Researcher: A loop glutamate, flanked by a tyrosine and a histidine, marks this site on a C-type lysozyme inhibitor domain-containing protein from Hyphomicrobiales.

The target is: MPMRLFGLVLLLIAAARSAEAASLPKDMLGAWASEPSACGEQASELGMTIEPKTVLFYEHGFDITKLTKLKDGSLKASGFSVADDGRAKSTLTLKQVSADTLLVGEQTYHRCKAKTP

The starting minibinder, 94 residues long, is: MFKKLARPIERLIEELEGKSPEERRKIFVRLYFRAKMLIVALNADPETFSEEEKEELERKFEEVFPGGPESEGKEDKKLEFLEELLRLAREKAQ

Modeller: Every structure and binding outcome here is computed, not measured. Each trial makes swaps in the current lead, the best binder so far.

Researcher: Binder Lys36, on helix 2, forms a salt bridge with target Glu51 and rests against Leu56. Does Lys36Tyr help or hurt?

Modeller: It is predicted to hurt. No reliable pose emerges, but tyrosine lacks the charge to pair with Glu51, which may explain the loss.

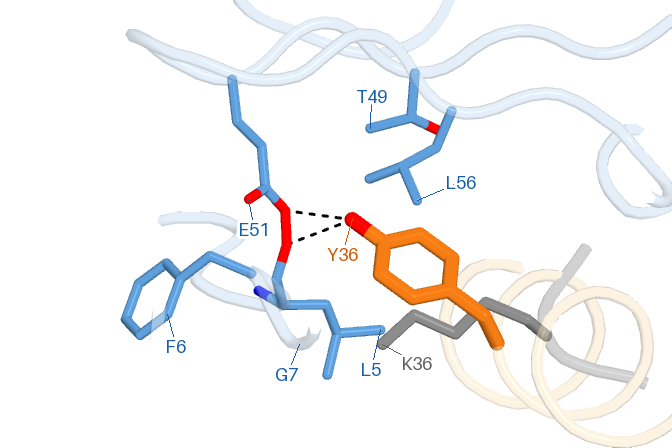
Lys36Tyr near target Thr49, Glu51 and Leu56, with the old side chain gray, the new one orange and target residues blue. Each close-up shows one of several predicted models, with close polar atoms joined by dashes; the description keeps to bonds found in a majority of the models.

Researcher: What is the net effect of Phe33Asn + Val40Leu + Glu47Ala? On helix 2, Phe33 lies against target Leu56, Glu59, His60, Gly61 and Val82, and Val40 grazes Thr49. The binder's loop residue Glu47 has no stable partner.

Modeller: A large predicted loss, with an uncertain pose. Small, polar asparagine probably cannot replace the ring's broad packing, though the swaps are not separated.

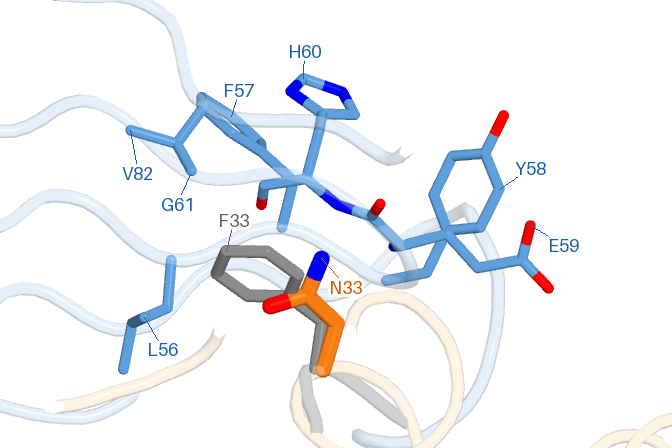
Phe33Asn, overlaid on the earlier pose, near target Leu56, Glu59, His60 and Val82.

Researcher: Lys4, on helix 1, pairs with target Glu41. Arg30, on helix 2, pairs with target Glu59 and touches Asp84. Is binding worse or better with Lys4Tyr + Arg30Asn?

Modeller: Far worse, the prediction says. There is no dependable pose, but removing two positive charges facing acidic loops is a plausible cause.

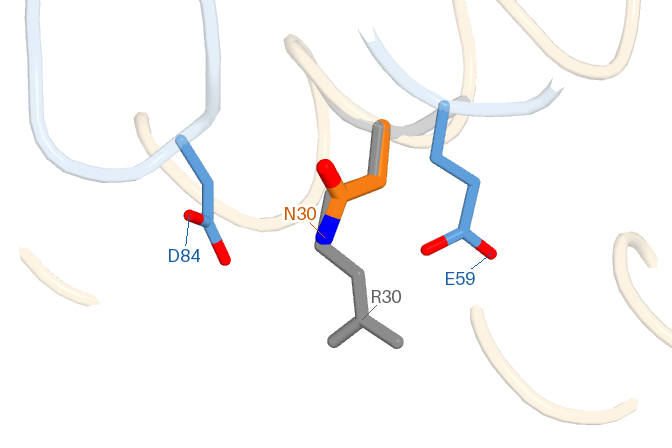
Arg30Asn, overlaid on the earlier pose, near target Glu59 and Asp84.

Researcher: Does Lys36Gln, replacing the partner of target Glu51 and Leu56, help or hurt?

Modeller: It hurts predicted binding badly and leaves the pose unresolved. Glutamine is polar but neutral, suggesting that polarity cannot substitute for charge here.

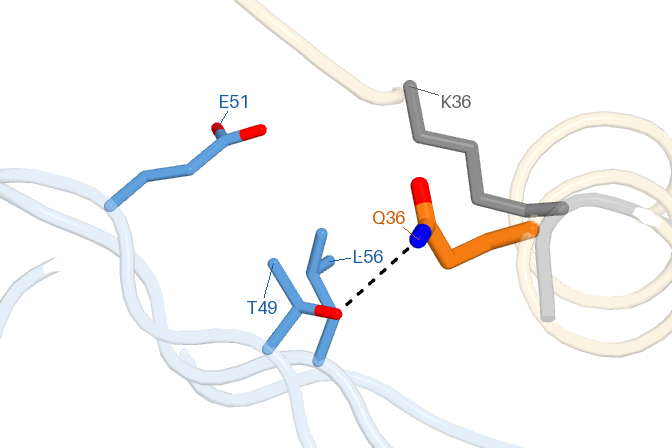
Lys36Gln near target Thr49, Glu51 and Leu56.

Researcher: What is the net effect of Arg34Tyr + Pro46Met + Glu47Gln? Arg34, on helix 2, touches target Tyr58 and pairs with Glu59. In the binder's loop, Pro46 meets target Lys115, while Glu47 has no lasting contact.

Modeller: A net loss in modelled binding. Without a trustworthy pose, contacts cannot show which swap is responsible.

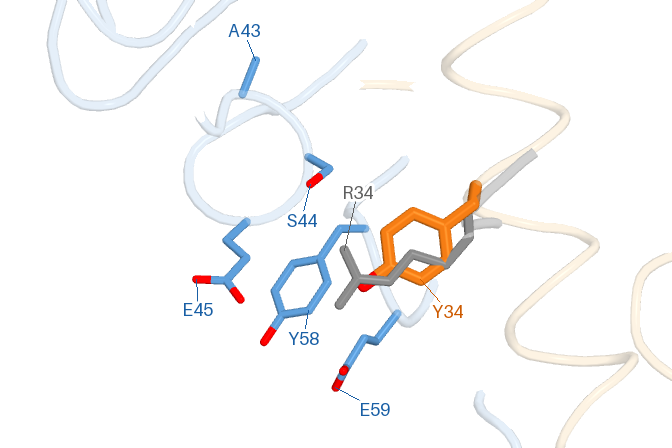
Arg34Tyr near target Ser44, Tyr58 and Glu59.

Researcher: Arg30Gly + Val40Ala + Glu47Asp changes the arginine on target Glu59 and Asp84, the valine skimming Thr49, and the unpartnered glutamate. Worse or better?

Modeller: It is expected to be far worse, and its placement is unclear. Glycine cannot form the salt bridge and may also loosen the helix, although the other swaps could contribute.

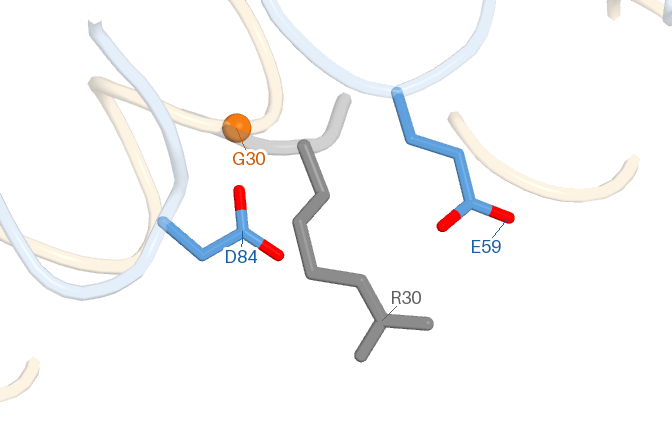
Arg30Gly near target Glu59 and Asp84.

Researcher: Does Val29Leu + Arg30Tyr help or hurt? It changes that same arginine and its helix neighbour, which sits against target Ala83 and Asp84.

Modeller: It is predicted to hurt greatly, with no settled pose. Lost charge, crowding by the larger leucine, or both could be responsible.

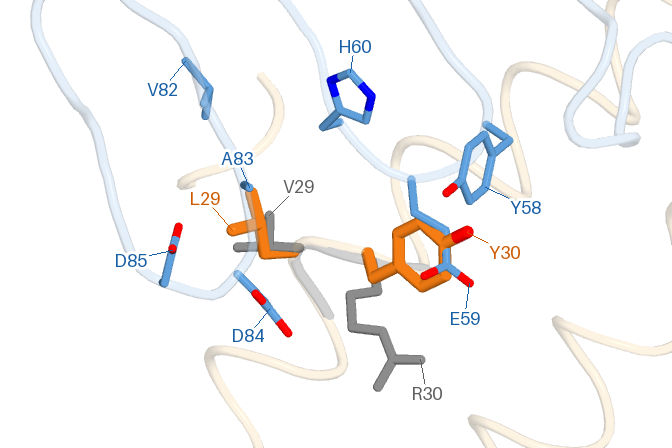
Val29Leu + Arg30Tyr, overlaid on the earlier pose, near target Glu59, Ala83 and Asp84.

Researcher: Met1, at the binder's tip, touches target Gly40. What is the net effect of Met1Gln?

Modeller: A predicted gain, making this the current lead. Gln1 only brushes Gly40, so contacts do not explain it. A polar residue may simply suit the chain's end.

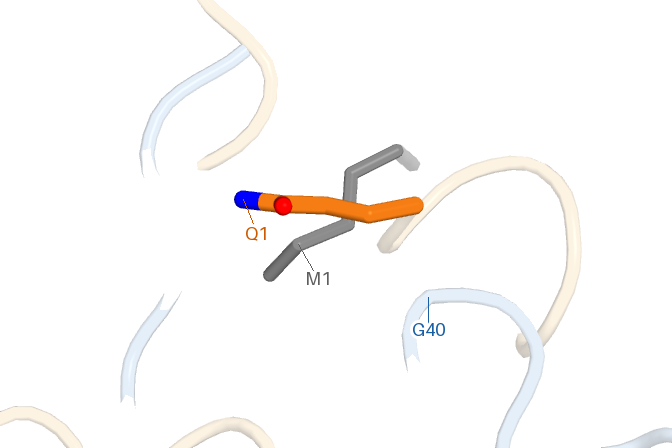
Met1Gln near target Gly40, with the old binder overlaid on the new pose.

Researcher: Is binding worse or better with Lys36Leu + Val40Arg + Glu70Ser? Lys36 meets target Glu51 and Leu56, and Val40 rests on target Thr49. Glu70, in a binder loop, touches target Val82 and pairs with Arg87.

Modeller: Most likely neither, by the prediction, so the swaps are not kept. Leu36 still touches Leu56, Ser70 loses steady contact, and binder Leu5 gains target Ser44. Arg40 now pairs with Glu51, which may compensate by supplying the charge from one helical turn away.

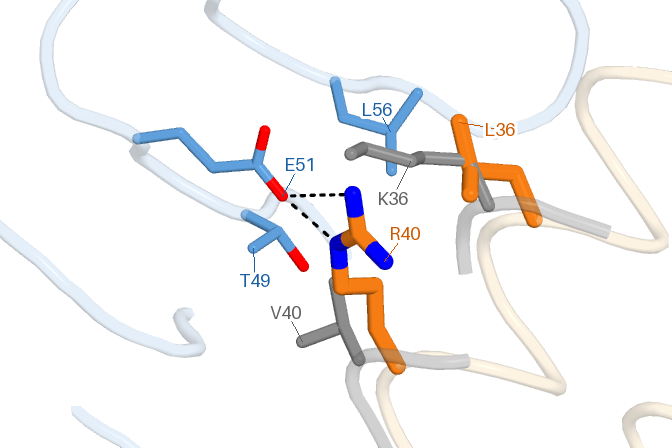
Lys36Leu + Val40Arg near target Thr49, Glu51 and Leu56.

Researcher: Lys4 pairs with target Glu41, and Met37, on helix 2, touches target Gln42. Does Lys4Ser + Met37Arg help or hurt?

Modeller: It helps predicted binding, and both swaps join the current lead. Ser4 skims target Glu41 through Ser44, while Arg37 lies against Gly47. A long, positive side chain may suit this acidic site, but neither swap can be credited alone.

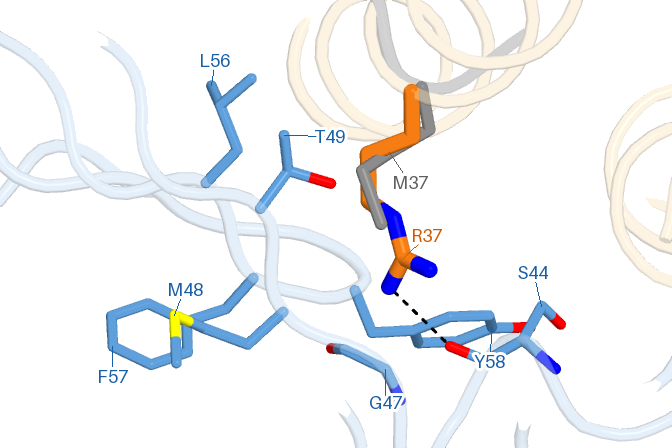
Met37Arg near target Ser44, Gly47, Thr49 and Leu56.

Researcher: What is the net effect of Ser4Ala, at the serine skimming that target loop?

Modeller: Essentially none is predicted, so serine stays. Ala4 rests on target Glu41, and the hydroxyl appears dispensable.

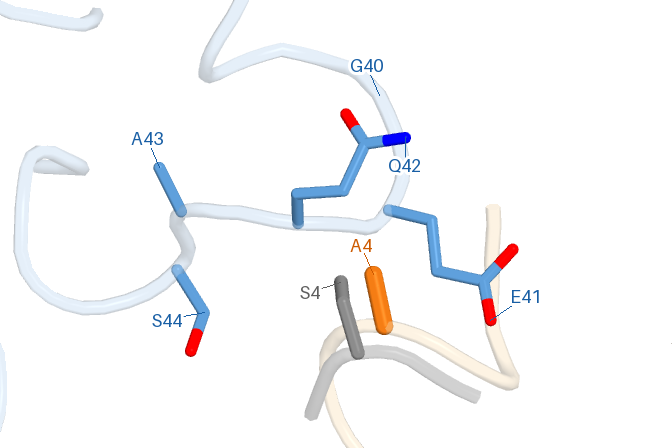
Ser4Ala near target Gly40 through Ser44.

Researcher: Phe33Gln + Lys36Gln + Arg37Phe changes the ring between target Leu56 and Val82, the lysine paired with Glu51, and the arginine on Gly47. Worse or better?

Modeller: Far worse in the prediction, with no reliable pose. Lys36Gln is damaging alone in the starting design, and losing the ring at 33 and another charge may add to that.

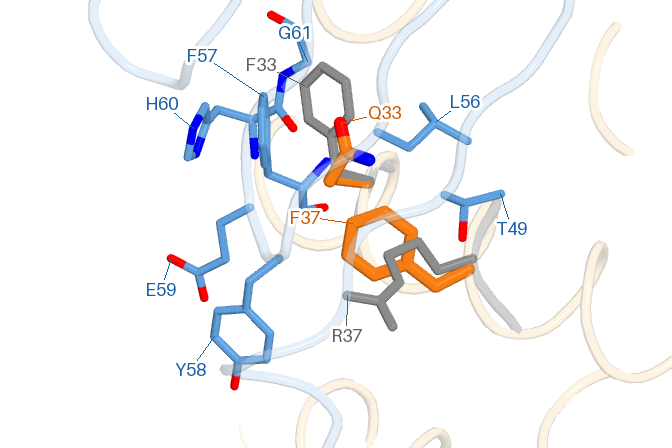
Phe33Gln + Arg37Phe, overlaid on the earlier pose, near target Thr49, Leu56 and Glu59.

Researcher: Does Lys26Pro + Phe33Tyr + Arg37Phe help or hurt? Besides that ring and arginine, it changes a helix 2 lysine touching target Asp84.

Modeller: It hurts computed binding severely. Yet Pro26 keeps its contact, and Tyr33 keeps the ring's partners while adding a hydrogen bond to target Val82's backbone. Phe37 meets target Gly47, Met48, Leu56 and Phe57, and binder Arg30 gains a salt bridge to Asp84. These contacts do not explain the loss; helix strain from proline or reduced positive charge might.

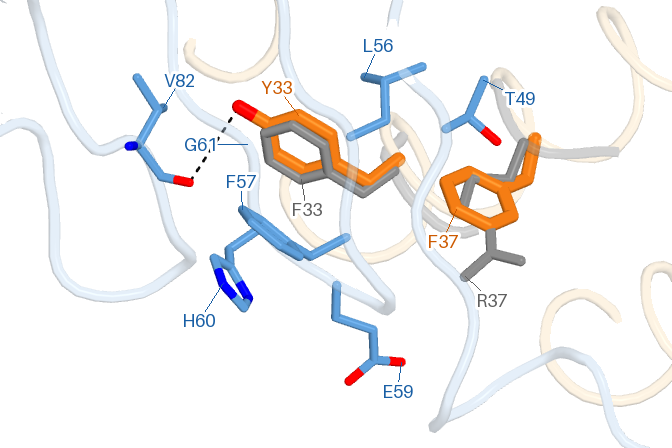
Phe33Tyr + Arg37Phe near target Leu56, Phe57 and Val82.

Researcher: What is the net effect of Phe2His + Pro8Gln + Arg30Leu? On helix 1, Phe2 has no stable partner and Pro8 grazes target Ser44 and Tyr58. Arg30 meets target Glu59 and Asp84.

Modeller: A large predicted loss, with the pose in doubt. Losing Arg30's salt bridge is again a suspect, though not isolated.

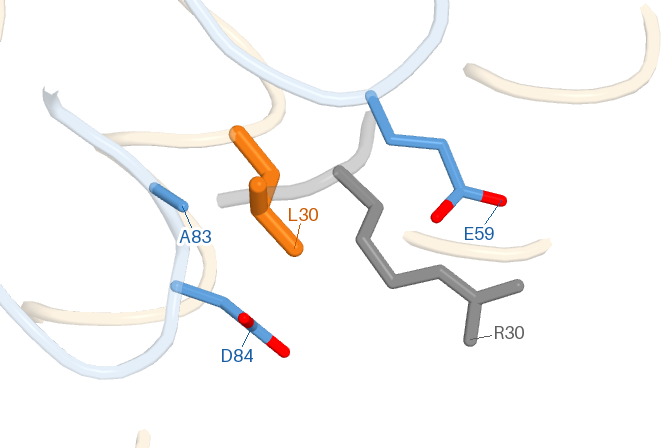
Arg30Leu near target Glu59, Ala83 and Asp84.

Researcher: Ser4Thr + Arg30Leu + Glu47Ile changes that arginine, the serine skimming target Glu41 through Ser44, and the unpartnered glutamate. Worse or better?

Modeller: Far worse, as modelled. Thr4 touches target Gly40 and Glu41, hydrogen bonding to Gly40's backbone, and Ile47 stays unengaged. Binder Arg34 gains a hydrogen bond to target Tyr58's backbone, and binder Val40 reaches Glu51. Leu30 still touches Glu59 and Asp84, but the salt bridge goes, and binder Phe33 and Arg34 stop packing against Glu59. Arg30 may therefore hold that glutamate in place for its neighbours.

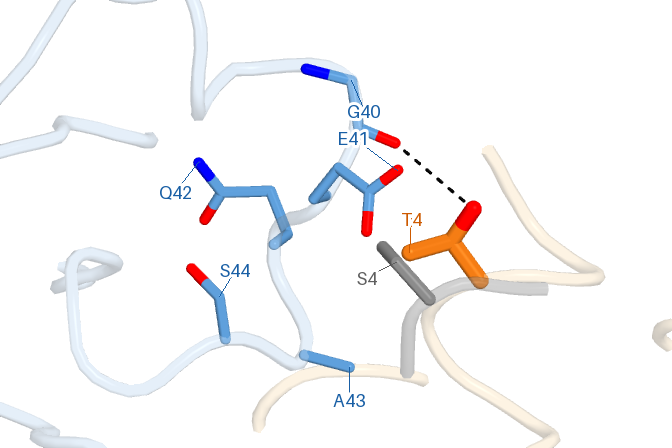
Ser4Thr near target Gly40 through Ser44.

Researcher: Does Phe2Asn + Arg25His + Arg34Ile help or hurt? Phe2 has no lasting contact, and Arg25, on helix 2, brushes target Asp84. Arg34 hydrogen bonds to target Tyr58 and pairs with Glu59.

Modeller: It is predicted to help greatly, and all three swaps enter the current lead. Asn2 and His25 have no steady target partners, while Ile34 lies against Tyr58 and Glu59. Nonpolar packing on the tyrosine may outweigh the lost polar bonds, but the credit belongs to the set.

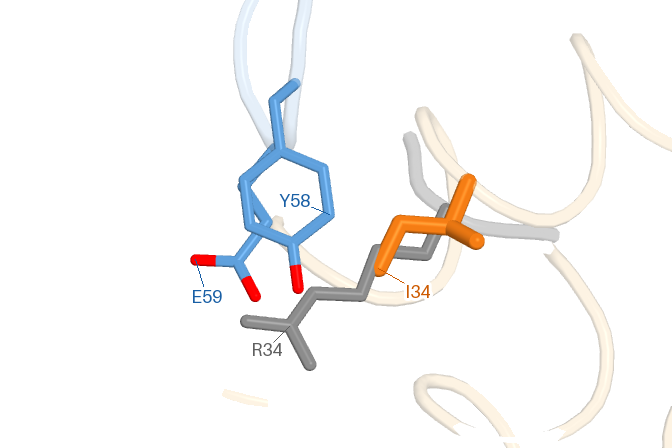
Arg34Ile near target Tyr58 and Glu59.

Researcher: Phe28, on helix 2, makes no stable target contact. Is binding worse or better with Phe28Arg?

Modeller: Most likely neither, says the prediction, so phenylalanine stays. Arg28 does not engage the target either, which probably explains the similar result.

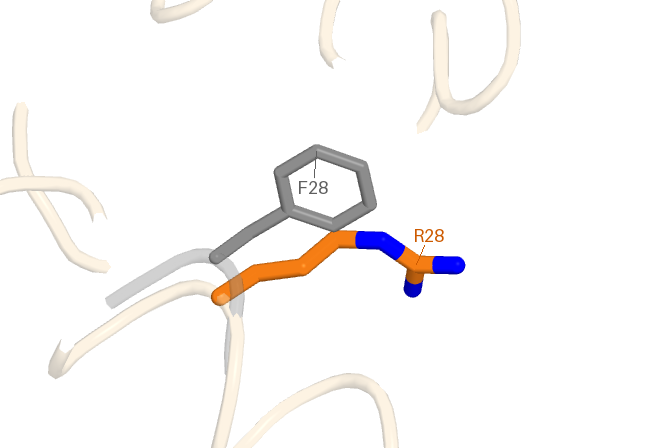
Phe28Arg, with no target residue close enough to draw.

Researcher: Which design comes out best overall?

Modeller: The one carrying Met1Gln + Phe2Asn + Lys4Ser + Arg25His + Arg34Ile + Met37Arg. It is predicted to bind far better than the start, with a confidently modelled interface.

Its sequence is: QNKSLARPIERLIEELEGKSPEERHKIFVRLYFIAKRLIVALNADPETFSEEEKEELERKFEEVFPGGPESEGKEDKKLEFLEELLRLAREKAQ

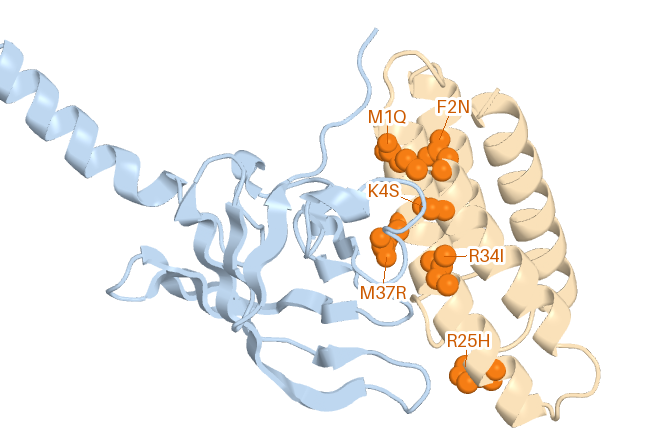
The final complex, with the target pale blue, the binder pale orange and side chains that differ from the start as orange spheres.

Researcher: What does this target want from a binder?

Modeller: The predictions favor a helix 2 that surrounds nonpolar packing with positive charges. Phe33 spreads its ring between target Leu56, His60 and Val82, while Arg30 pairs with target Glu59 and Lys36 with target Glu51. The best design also places nonpolar Val29 against target Ala83 and Ile34 against target Tyr58, with Arg37 hydrogen bonding to target Ser44's backbone. At the edges, a small serine or alanine serves at binder position 4, and binder Glu70 pairs with target Arg87, though that bridge may be dispensable.

They disfavor a neutral residue at binder position 36 unless another positive side chain reaches Glu51. On the evidence of combined swaps only, they also disfavor uncharged residues at 30, polar amides at 33, and the sets containing phenylalanine at 37 or proline at 26, even where contacts are added.